# Substitutions in a minibinder against a DUF7684 protein

The target is a DUF7684 domain-containing protein from Mucilaginibacter.

Target sequence: MNEVITINNRKLYYQKYHQDMDWTKIIPTEKWVLVVSIDKKDNIVFKDIAYSAIDRDVHYVCCTGNYGEVLHDYIDEVIVAREVGAVEGHLPINDVVTTWHNDGLSDALWYALHCSGDAGDVLMLDVSEIQAGPDWEELIESWSQI

Starting binder sequence: MSKLEELYEELEEYTEENPHFKEAVSPFLRLMRIVMKLGIESERIIKKAERYVEMGRLVKEALAKQ

The two are predicted to dock like this:
Amino acid sequence: MNEVITINNRKLYYQKYHQDMDWTKIIPTEKWVLVVSIDKKDNIVFKDIAYSAIDRDVHYVCCTGNYGEVLHDYIDEVIVAREVGAVEGHLPINDVVTTWHNDGLSDALWYALHCSGDAGDVLMLDVSEIQAGPDWEELIESWSQI
Amino acid sequence: MSKLEELYEELEEYTEENPHFKEAVSPFLRLMRIVMKLGIESERIIKKAERYVEMGRLVKEALAKQ
Repeated sequence: MNEVITINNRKLYYQKYHQDMDWTKIIPTEKWVLVVSIDKKDNIVFKDIAYSAIDRDVHYVCCTGNYGEVLHDYIDEVIVAREVGAVEGHLPINDVVTTWHNDGLSDALWYALHCSGDAGDVLMLDVSEIQAGPDWEELIESWSQI
Repeated sequence: MSKLEELYEELEEYTEENPHFKEAVSPFLRLMRIVMKLGIESERIIKKAERYVEMGRLVKEALAKQ
């Protein structure tokens, strides 16, 4: 896990997703926001991300990537299933806000860093086959276009 | 007018001002419409709607500072 930058007194962390890692250990605060860029269609991965985020009391989840909408819908389904008692599990103590960003990672990160209030630090979880991380300078510069 | 209807109108105003925000929160807008049409009272949905309205305000404030 790498701290990337501080914006709005919030730290942005980047983590490439690997199966069998406990990616939630890298969250440095009680309050946190998740940004997920997901290009992998894998139900085991969807479940791991959704359950871990909900179980750790995420405040916001901003989803993007080719399967971002699928993951977004799955997270909402898990929360509802737990709330109505259809599935046992931790009920989130926060009223989790989820968003879907068809316009891509730049849009999702902007929402997470500027539009989530006092919800804590931001973890970007990169679920893709591509090894290179984002061009952070280019992404931040693109925010002038929002 | 119910609390949920008040929150829906407030949220809808933010979404009319900003198509990107409307897209980002559209699944929740659909949920609110369903809940209101069915006449269901839900404290959880009201609290969730308050958070979405807060996000709408924060988006507007962030754009104004650019």

All structures and outcomes here come from computational prediction, not from laboratory measurement.

## A24L + L63F

In the binder's second helix, A24 rests against target T99 and Y111 and forms a backbone hydrogen bond with target W100. In its third helix, L63 lies against target W110 and I146. Enlarging both brings a large predicted loss. The variant has no reliably modelled placement on the target, so crowding is plausible but cannot be traced to either site.

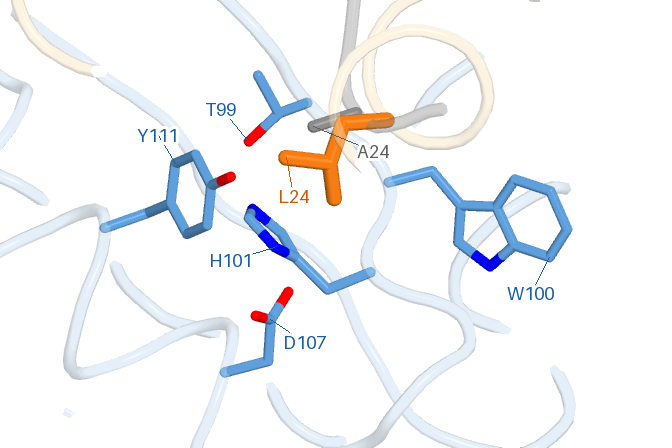
Binder A24L near target T99, W100 and Y111, with the old side chain gray, the new one orange and target residues blue. Dashes in these pictures mark polar contacts in a single prediction; the text follows the consensus of the predictions, so the two can differ.

## A24I + P27A + A62V

Binder A24 changes again, together with nearby P27, which touches target H72, and third-helix A62, which touches target W110. Predicted binding is essentially unchanged. I24 reaches target H101 but lacks the backbone bond to W100, V62 adds target H114, and A27 only grazes H72. The added and lost contacts may cancel.

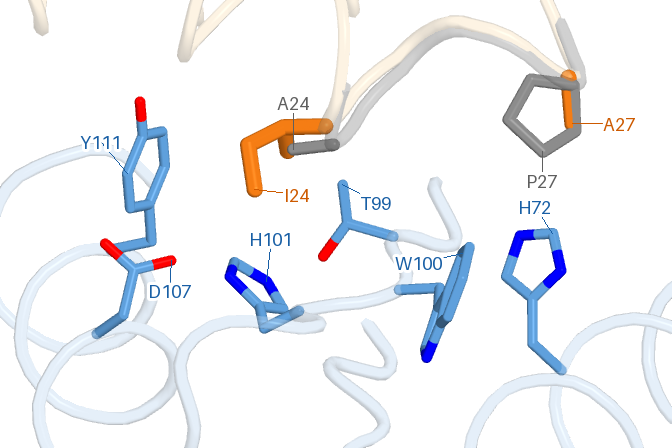
Binder A24I + P27A near target H72, T99, H101 and Y111.

## K47R + L58N

Both positions are in the binder's third helix: K47 brushes target D95, and L58 lies against target C115 and S116. The result is a large predicted gain, and this variant becomes the current lead. R47 forms a salt bridge with D95, while N58 hydrogen-bonds to the backbone of C115. Each gives a polar target group a suitable partner, so either or both could be responsible.

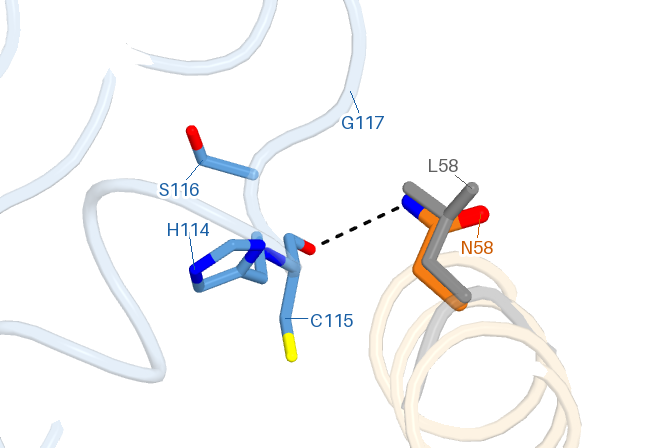
Binder L58N near target H114, C115 and S116.

## E23D + V25M

In the second helix, binder E23 hydrogen-bonds to target N102 but sits near the like-charged target D103. Binder V25 skims target T99. This variant is expected to be a much weaker binder. D23 no longer reaches N102, M25 adds nothing, and binder H20 shifts from target D103 toward D107 and W110. Shortening the acid may cost a useful polar contact, though methionine could contribute to the loss.

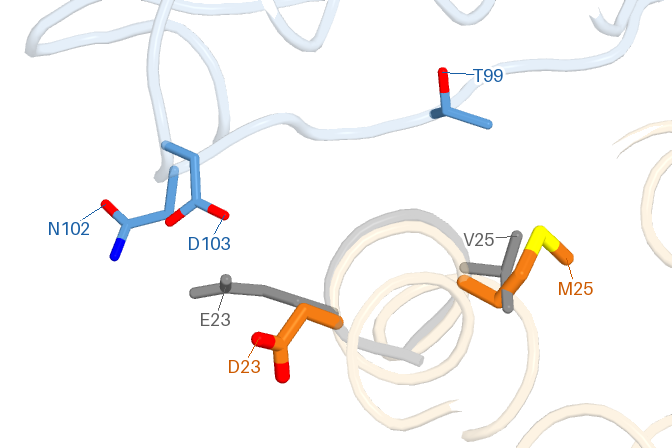
Binder E23D + V25M near target T99, N102 and D103.

## H20S + L31F

Also in the second helix, binder H20 hydrogen-bonds to target D103, whereas L31 has no persistent target contact. A large predicted gain follows, and both substitutions join the current lead. S20 hydrogen-bonds to target Y111 instead, and F31 still has no persistent partner. A small hydroxyl may fit here better than a histidine ring, but an indirect effect of phenylalanine on helix packing is also possible.

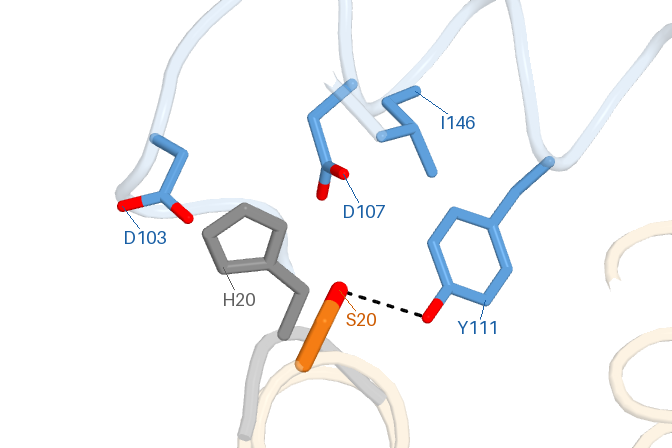
Binder H20S near target D103, D107 and Y111.

## Y52L + A62N

Binder Y52, in the third helix, covers target V97 and hydrogen-bonds to T98 in the same strand. Binder A62 sits against target W110. Together the substitutions give a predicted loss. L52 keeps the V97 contact but has no hydroxyl to offer T98. N62 bonds to the backbone of target H114, while binder Q66 loses its bond to target I146. The new polar contact apparently fails to replace those lost.

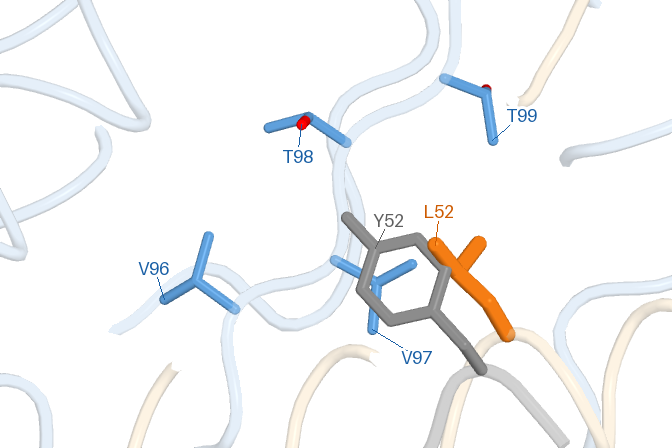
Binder Y52L near target V96, V97 and T98.

## R44Q + L63D

Toward opposite ends of the binder's third helix, R44 touches target E83 and L63 touches target W110 and I146. The variant is expected to bind far more weakly than the current lead. Q44 loses contact, D63 only grazes W110, and binder Q66 again releases I146. A carboxylate is a poor partner for these nonpolar side chains, which makes L63D a likely contributor.

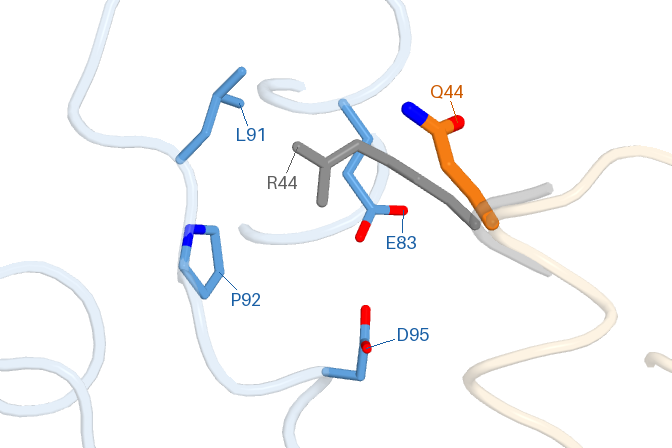
Binder R44Q near target E83, P92 and D95.

## E54K + L63K

Binder E54, midway along the third helix, scarcely reaches target Y60, while L63 meets target W110 and I146. Introducing lysine at both yields a predicted loss. K54 has no lasting contact, and K63 keeps W110 but not I146. Lysine's hydrocarbon stem can lie along an aromatic ring, yet it probably replaces leucine's branched shape only in part.

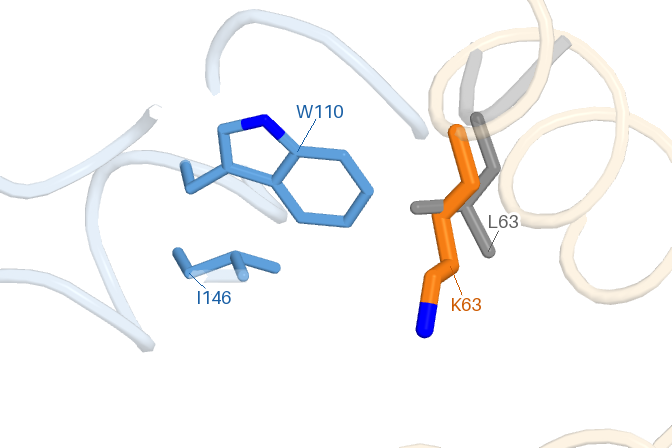
Binder L63K near target W110 and I146.

## K48Y + R51F

One helical turn apart, binder K48 lightly touches target I79, D95 and V96, and R51 lies across target Y60, D95 and V97, hydrogen-bonding to the D95 backbone. The aromatic pair produces a large predicted loss. No dependable bound arrangement emerges, so contacts cannot explain it. Chemically, phenylalanine cannot supply arginine's hydrogen bonding, and both positive charges beside an acidic loop are gone.

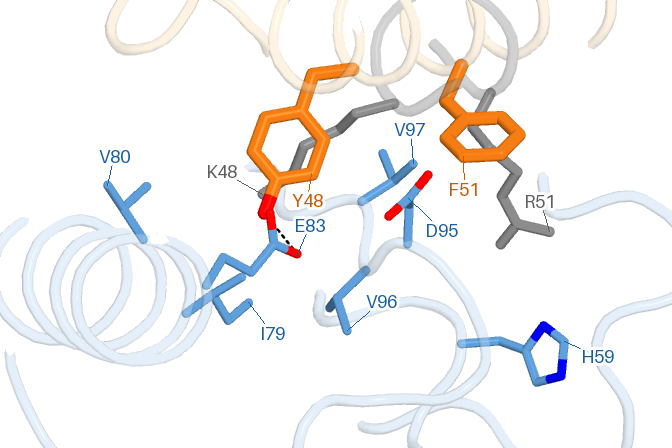
Binder R51F + K48Y near target I79, D95, V96 and V97.

## N18V + A24P + L63F

Binder N18, in a loop, brushes target Y111. Binder A24 meets target T99 and W100, and L63 meets target W110 and I146. This combination is expected to be a weaker binder. V18 loses contact, but P24 retains the backbone bond to W100 and F63 keeps both partners. However, binder V59 loses W110 and Q66 loses its bond to I146, suggesting that the larger ring may displace its neighbours.

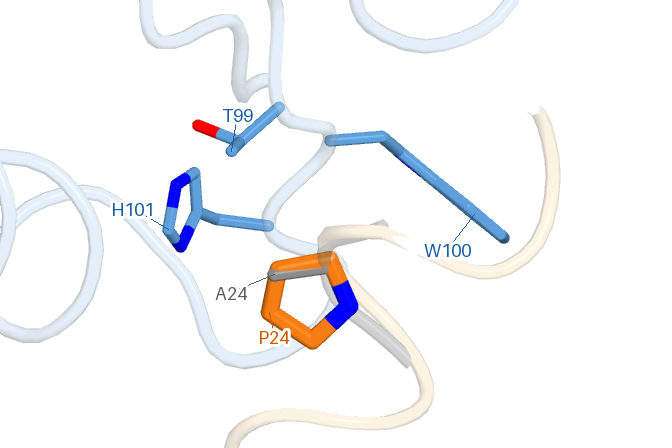
Binder A24P near target T99, W100 and H101.

## E23Q + P27G + M55L

Binder E23 lies near the like-charged target D103, and P27 touches target H72. In the third helix, M55 contacts target Y60, T99 and Y111. The outcome is a predicted gain, and all three substitutions enter the current lead.

Q23 removes the repelling charge, rests on target W100 and N102, and makes a backbone hydrogen bond with W100. G27 gives up H72, but neighbouring binder S26 now bonds to W100. L55 sits against target Y60 and C115, and binder S20 loses its bond to Y111. Charge relief and a better fit along W100 are plausible causes, though no substitution is tested alone.

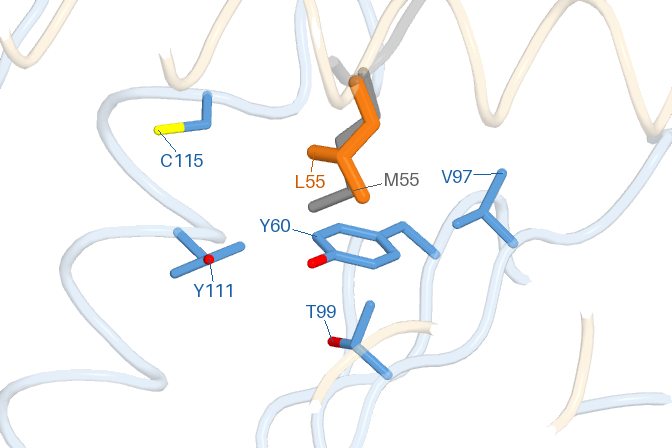
Binder M55L near target Y60, T99, Y111 and C115.

## K48Y + R51G + A62V

In the current lead, binder K48 forms a salt bridge with target E83, R51 bonds to the backbone of target H59 and D95, and A62 touches target W110. Replacing them gives a predicted loss. Y48 bonds to target D76 and covers I79, V80 and V96, while V62 adds target H114 and C115. Yet G51 hardly touches anything, and binder Q23 and S26 lose their bonds to W100. Extra packing seems not to repay the missing polar interactions.

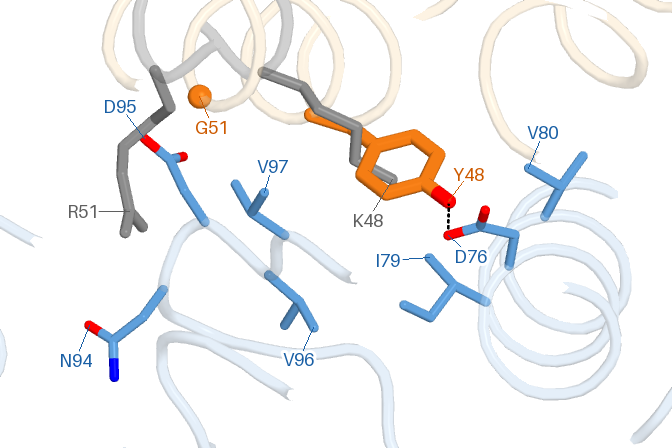
Binder K48Y + R51G near target D76, I79, V80, D95 and V97.

## A24S + R44A

Binder A24 meets target T99 and W100, while R44 now has a salt bridge to target E83 and a hydrogen bond to the P92 backbone. The prediction shows no appreciable change. S24 preserves alanine's contacts, and A44 has none. R44 thus appears dispensable, although new bonds from binder Q23 to the target's W100 and N102 backbone may compensate.

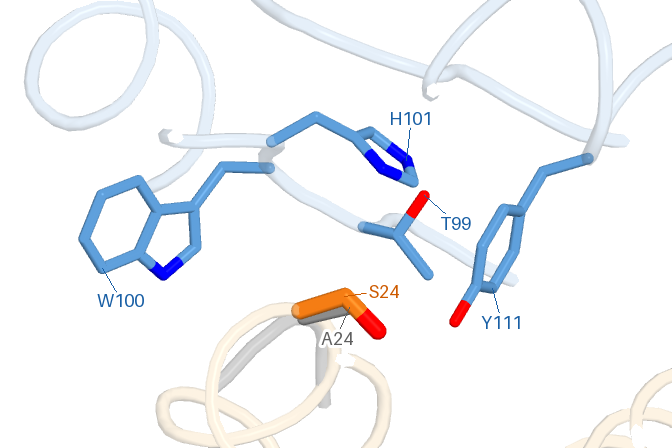
Binder A24S near target T99 and W100.

## V59I + Q66L

Binder V59, in the third helix, nestles against target W110, Y111 and C115. The terminal Q66 hydrogen-bonds to target W110 and the I146 backbone. This variant is expected to be a weaker binder. I59 keeps the same partners, whereas L66 merely leans on I146. Losing the amide's hydrogen bonds is the more visible explanation, though isoleucine might also fit too tightly.

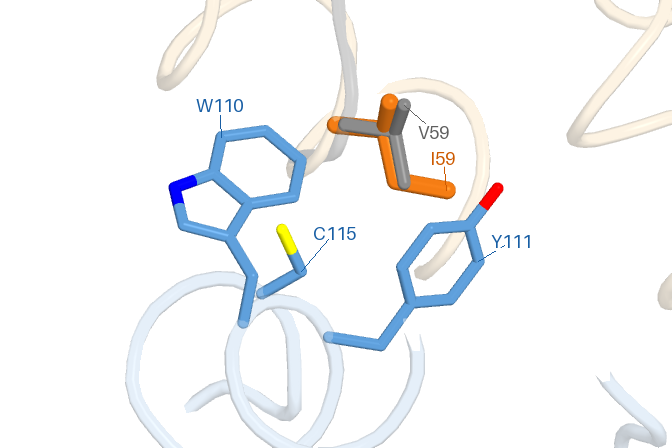
Binder V59I near target W110, Y111 and C115.

## V25A + R44Q + R47E

Binder V25 grazes target T99, and R44 and R47 form salt bridges with target E83 and D95, respectively. A predicted loss results. A25 and Q44 make no lasting contact, and E47 places a negative charge beside D95. Since removing R44 is tolerated in the R44A variant, the charge reversal at 47 is the likelier cause.

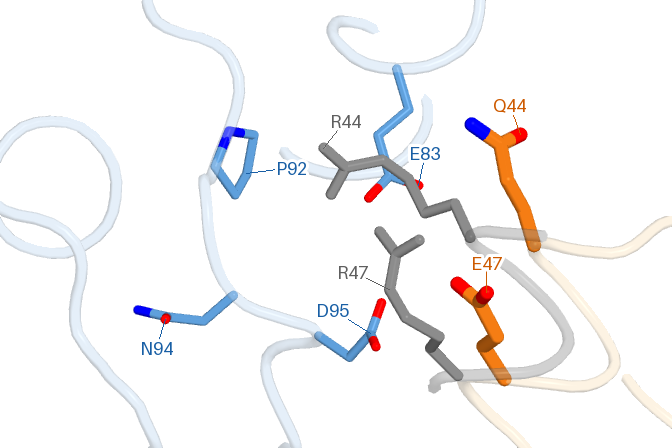
Binder R44Q + R47E near target E83, P92 and D95.

## S20E + R51K + L63V

Binder S20 lies loosely beside target D103, D107 and Y111. Binder R51 bonds to the backbone of target H59 and D95, and L63 spans target W110 and I146. The predicted loss is large. E20 brings an acid close to both D103 and D107, K51 keeps the bond to D95 but not H59, and V63 falls short of I146. Repulsion and reduced reach could all contribute.

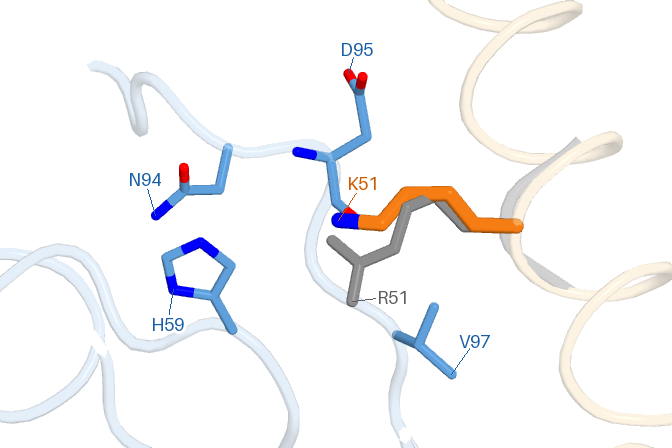
Binder R51K near target H59, D95 and V97.

## L55M + A62H

Binder L55, against target Y60 and C115, reverts to methionine, and A62, against target W110, becomes histidine. The variant is expected to be a much weaker binder. M55 trades C115 for target V97, T99 and Y111, and H62 bonds to target H114, but binder Q66 loses its bond to I146. Histidine may unsettle the helix end, though the mostly richer contacts do not explain so large a drop.

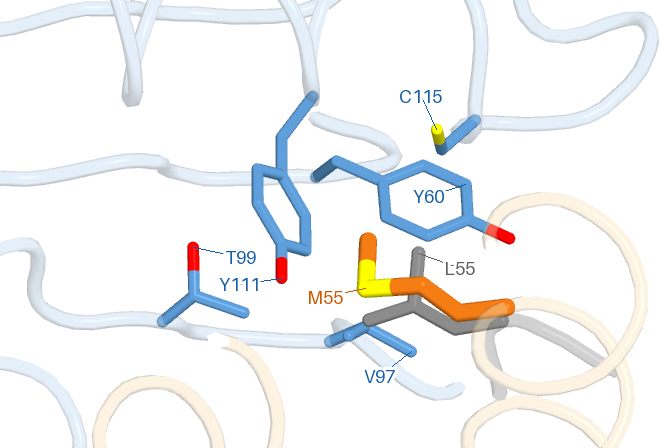
Binder L55M near target Y60, V97, T99, Y111 and C115.

## Q23R + A24I

Binder Q23 rests on target W100 and N102, A24 touches target T99, and both make backbone hydrogen bonds with W100. Changing them brings a large predicted loss. R23 forms a salt bridge with target D103 and I24 adds target H101 and Y111, but the bonds to W100 vanish, including that from binder S26. The close fit along this strand probably matters more than the new charge pair.

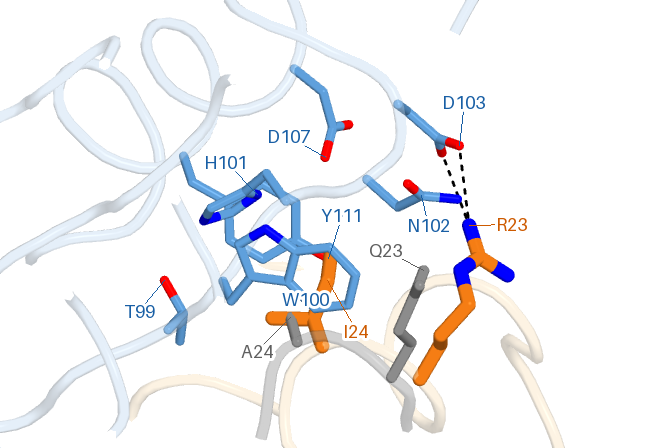
Binder A24I + Q23R near target T99, W100, H101, D103 and Y111.

## The resulting design

The best design overall carries H20S + E23Q + P27G + L31F + K47R + M55L + L58N. It shows a large predicted gain over the start and has a confidently modelled interface, in which binder F31 also touches target V80.

Final binder sequence: MSKLEELYEELEEYTEENPSFKQAVSGFLRFMRIVMKLGIESERIIRKAERYVELGRNVKEALAKQ

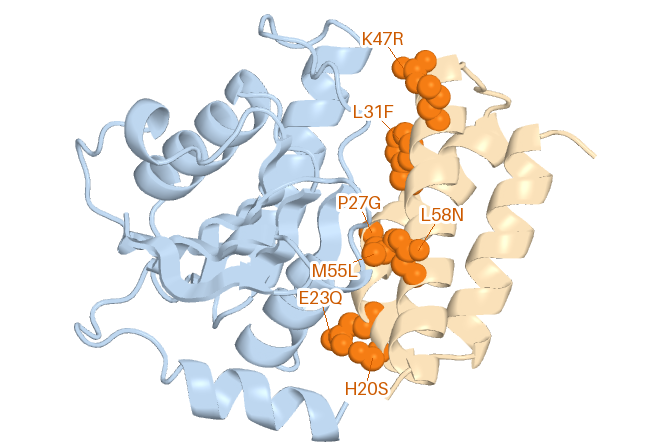
The whole final complex, with the target pale blue, the binder pale orange and side chains that differ from the start as orange spheres.

## What the predictions favor

Because substitutions come in groups, these preferences are inferences. Along the target's T99 to N102 segment, the predictions favor binder residues that preserve hydrogen bonding to W100: glutamine at 23, alanine or serine at 24, and serine at 26. Near target D103 and D107, they favor serine at binder position 20 and no acid at 20 or 23.

Around target H59 and D95, they favor arginine at binder positions 47 and 51, for a salt bridge and backbone hydrogen bonds respectively. Binder K48 pairs with target E83, where R44 seems optional, and binder Y52 offers both a ring for target V97 and a hydroxyl for T98.

The target's Y60, W110, Y111, C115 and I146 appear to suit modest nonpolar side chains, namely binder L55, V59, A62 and L63, with the amides of N58 and Q66 bonding at the edges. Every variant that replaces binder R51 or L63 is a predicted loss, so both are best kept. The predictions also disfavor an acid at binder position 47, and bulk at 24 or 62 that adds contacts at the expense of existing hydrogen bonds.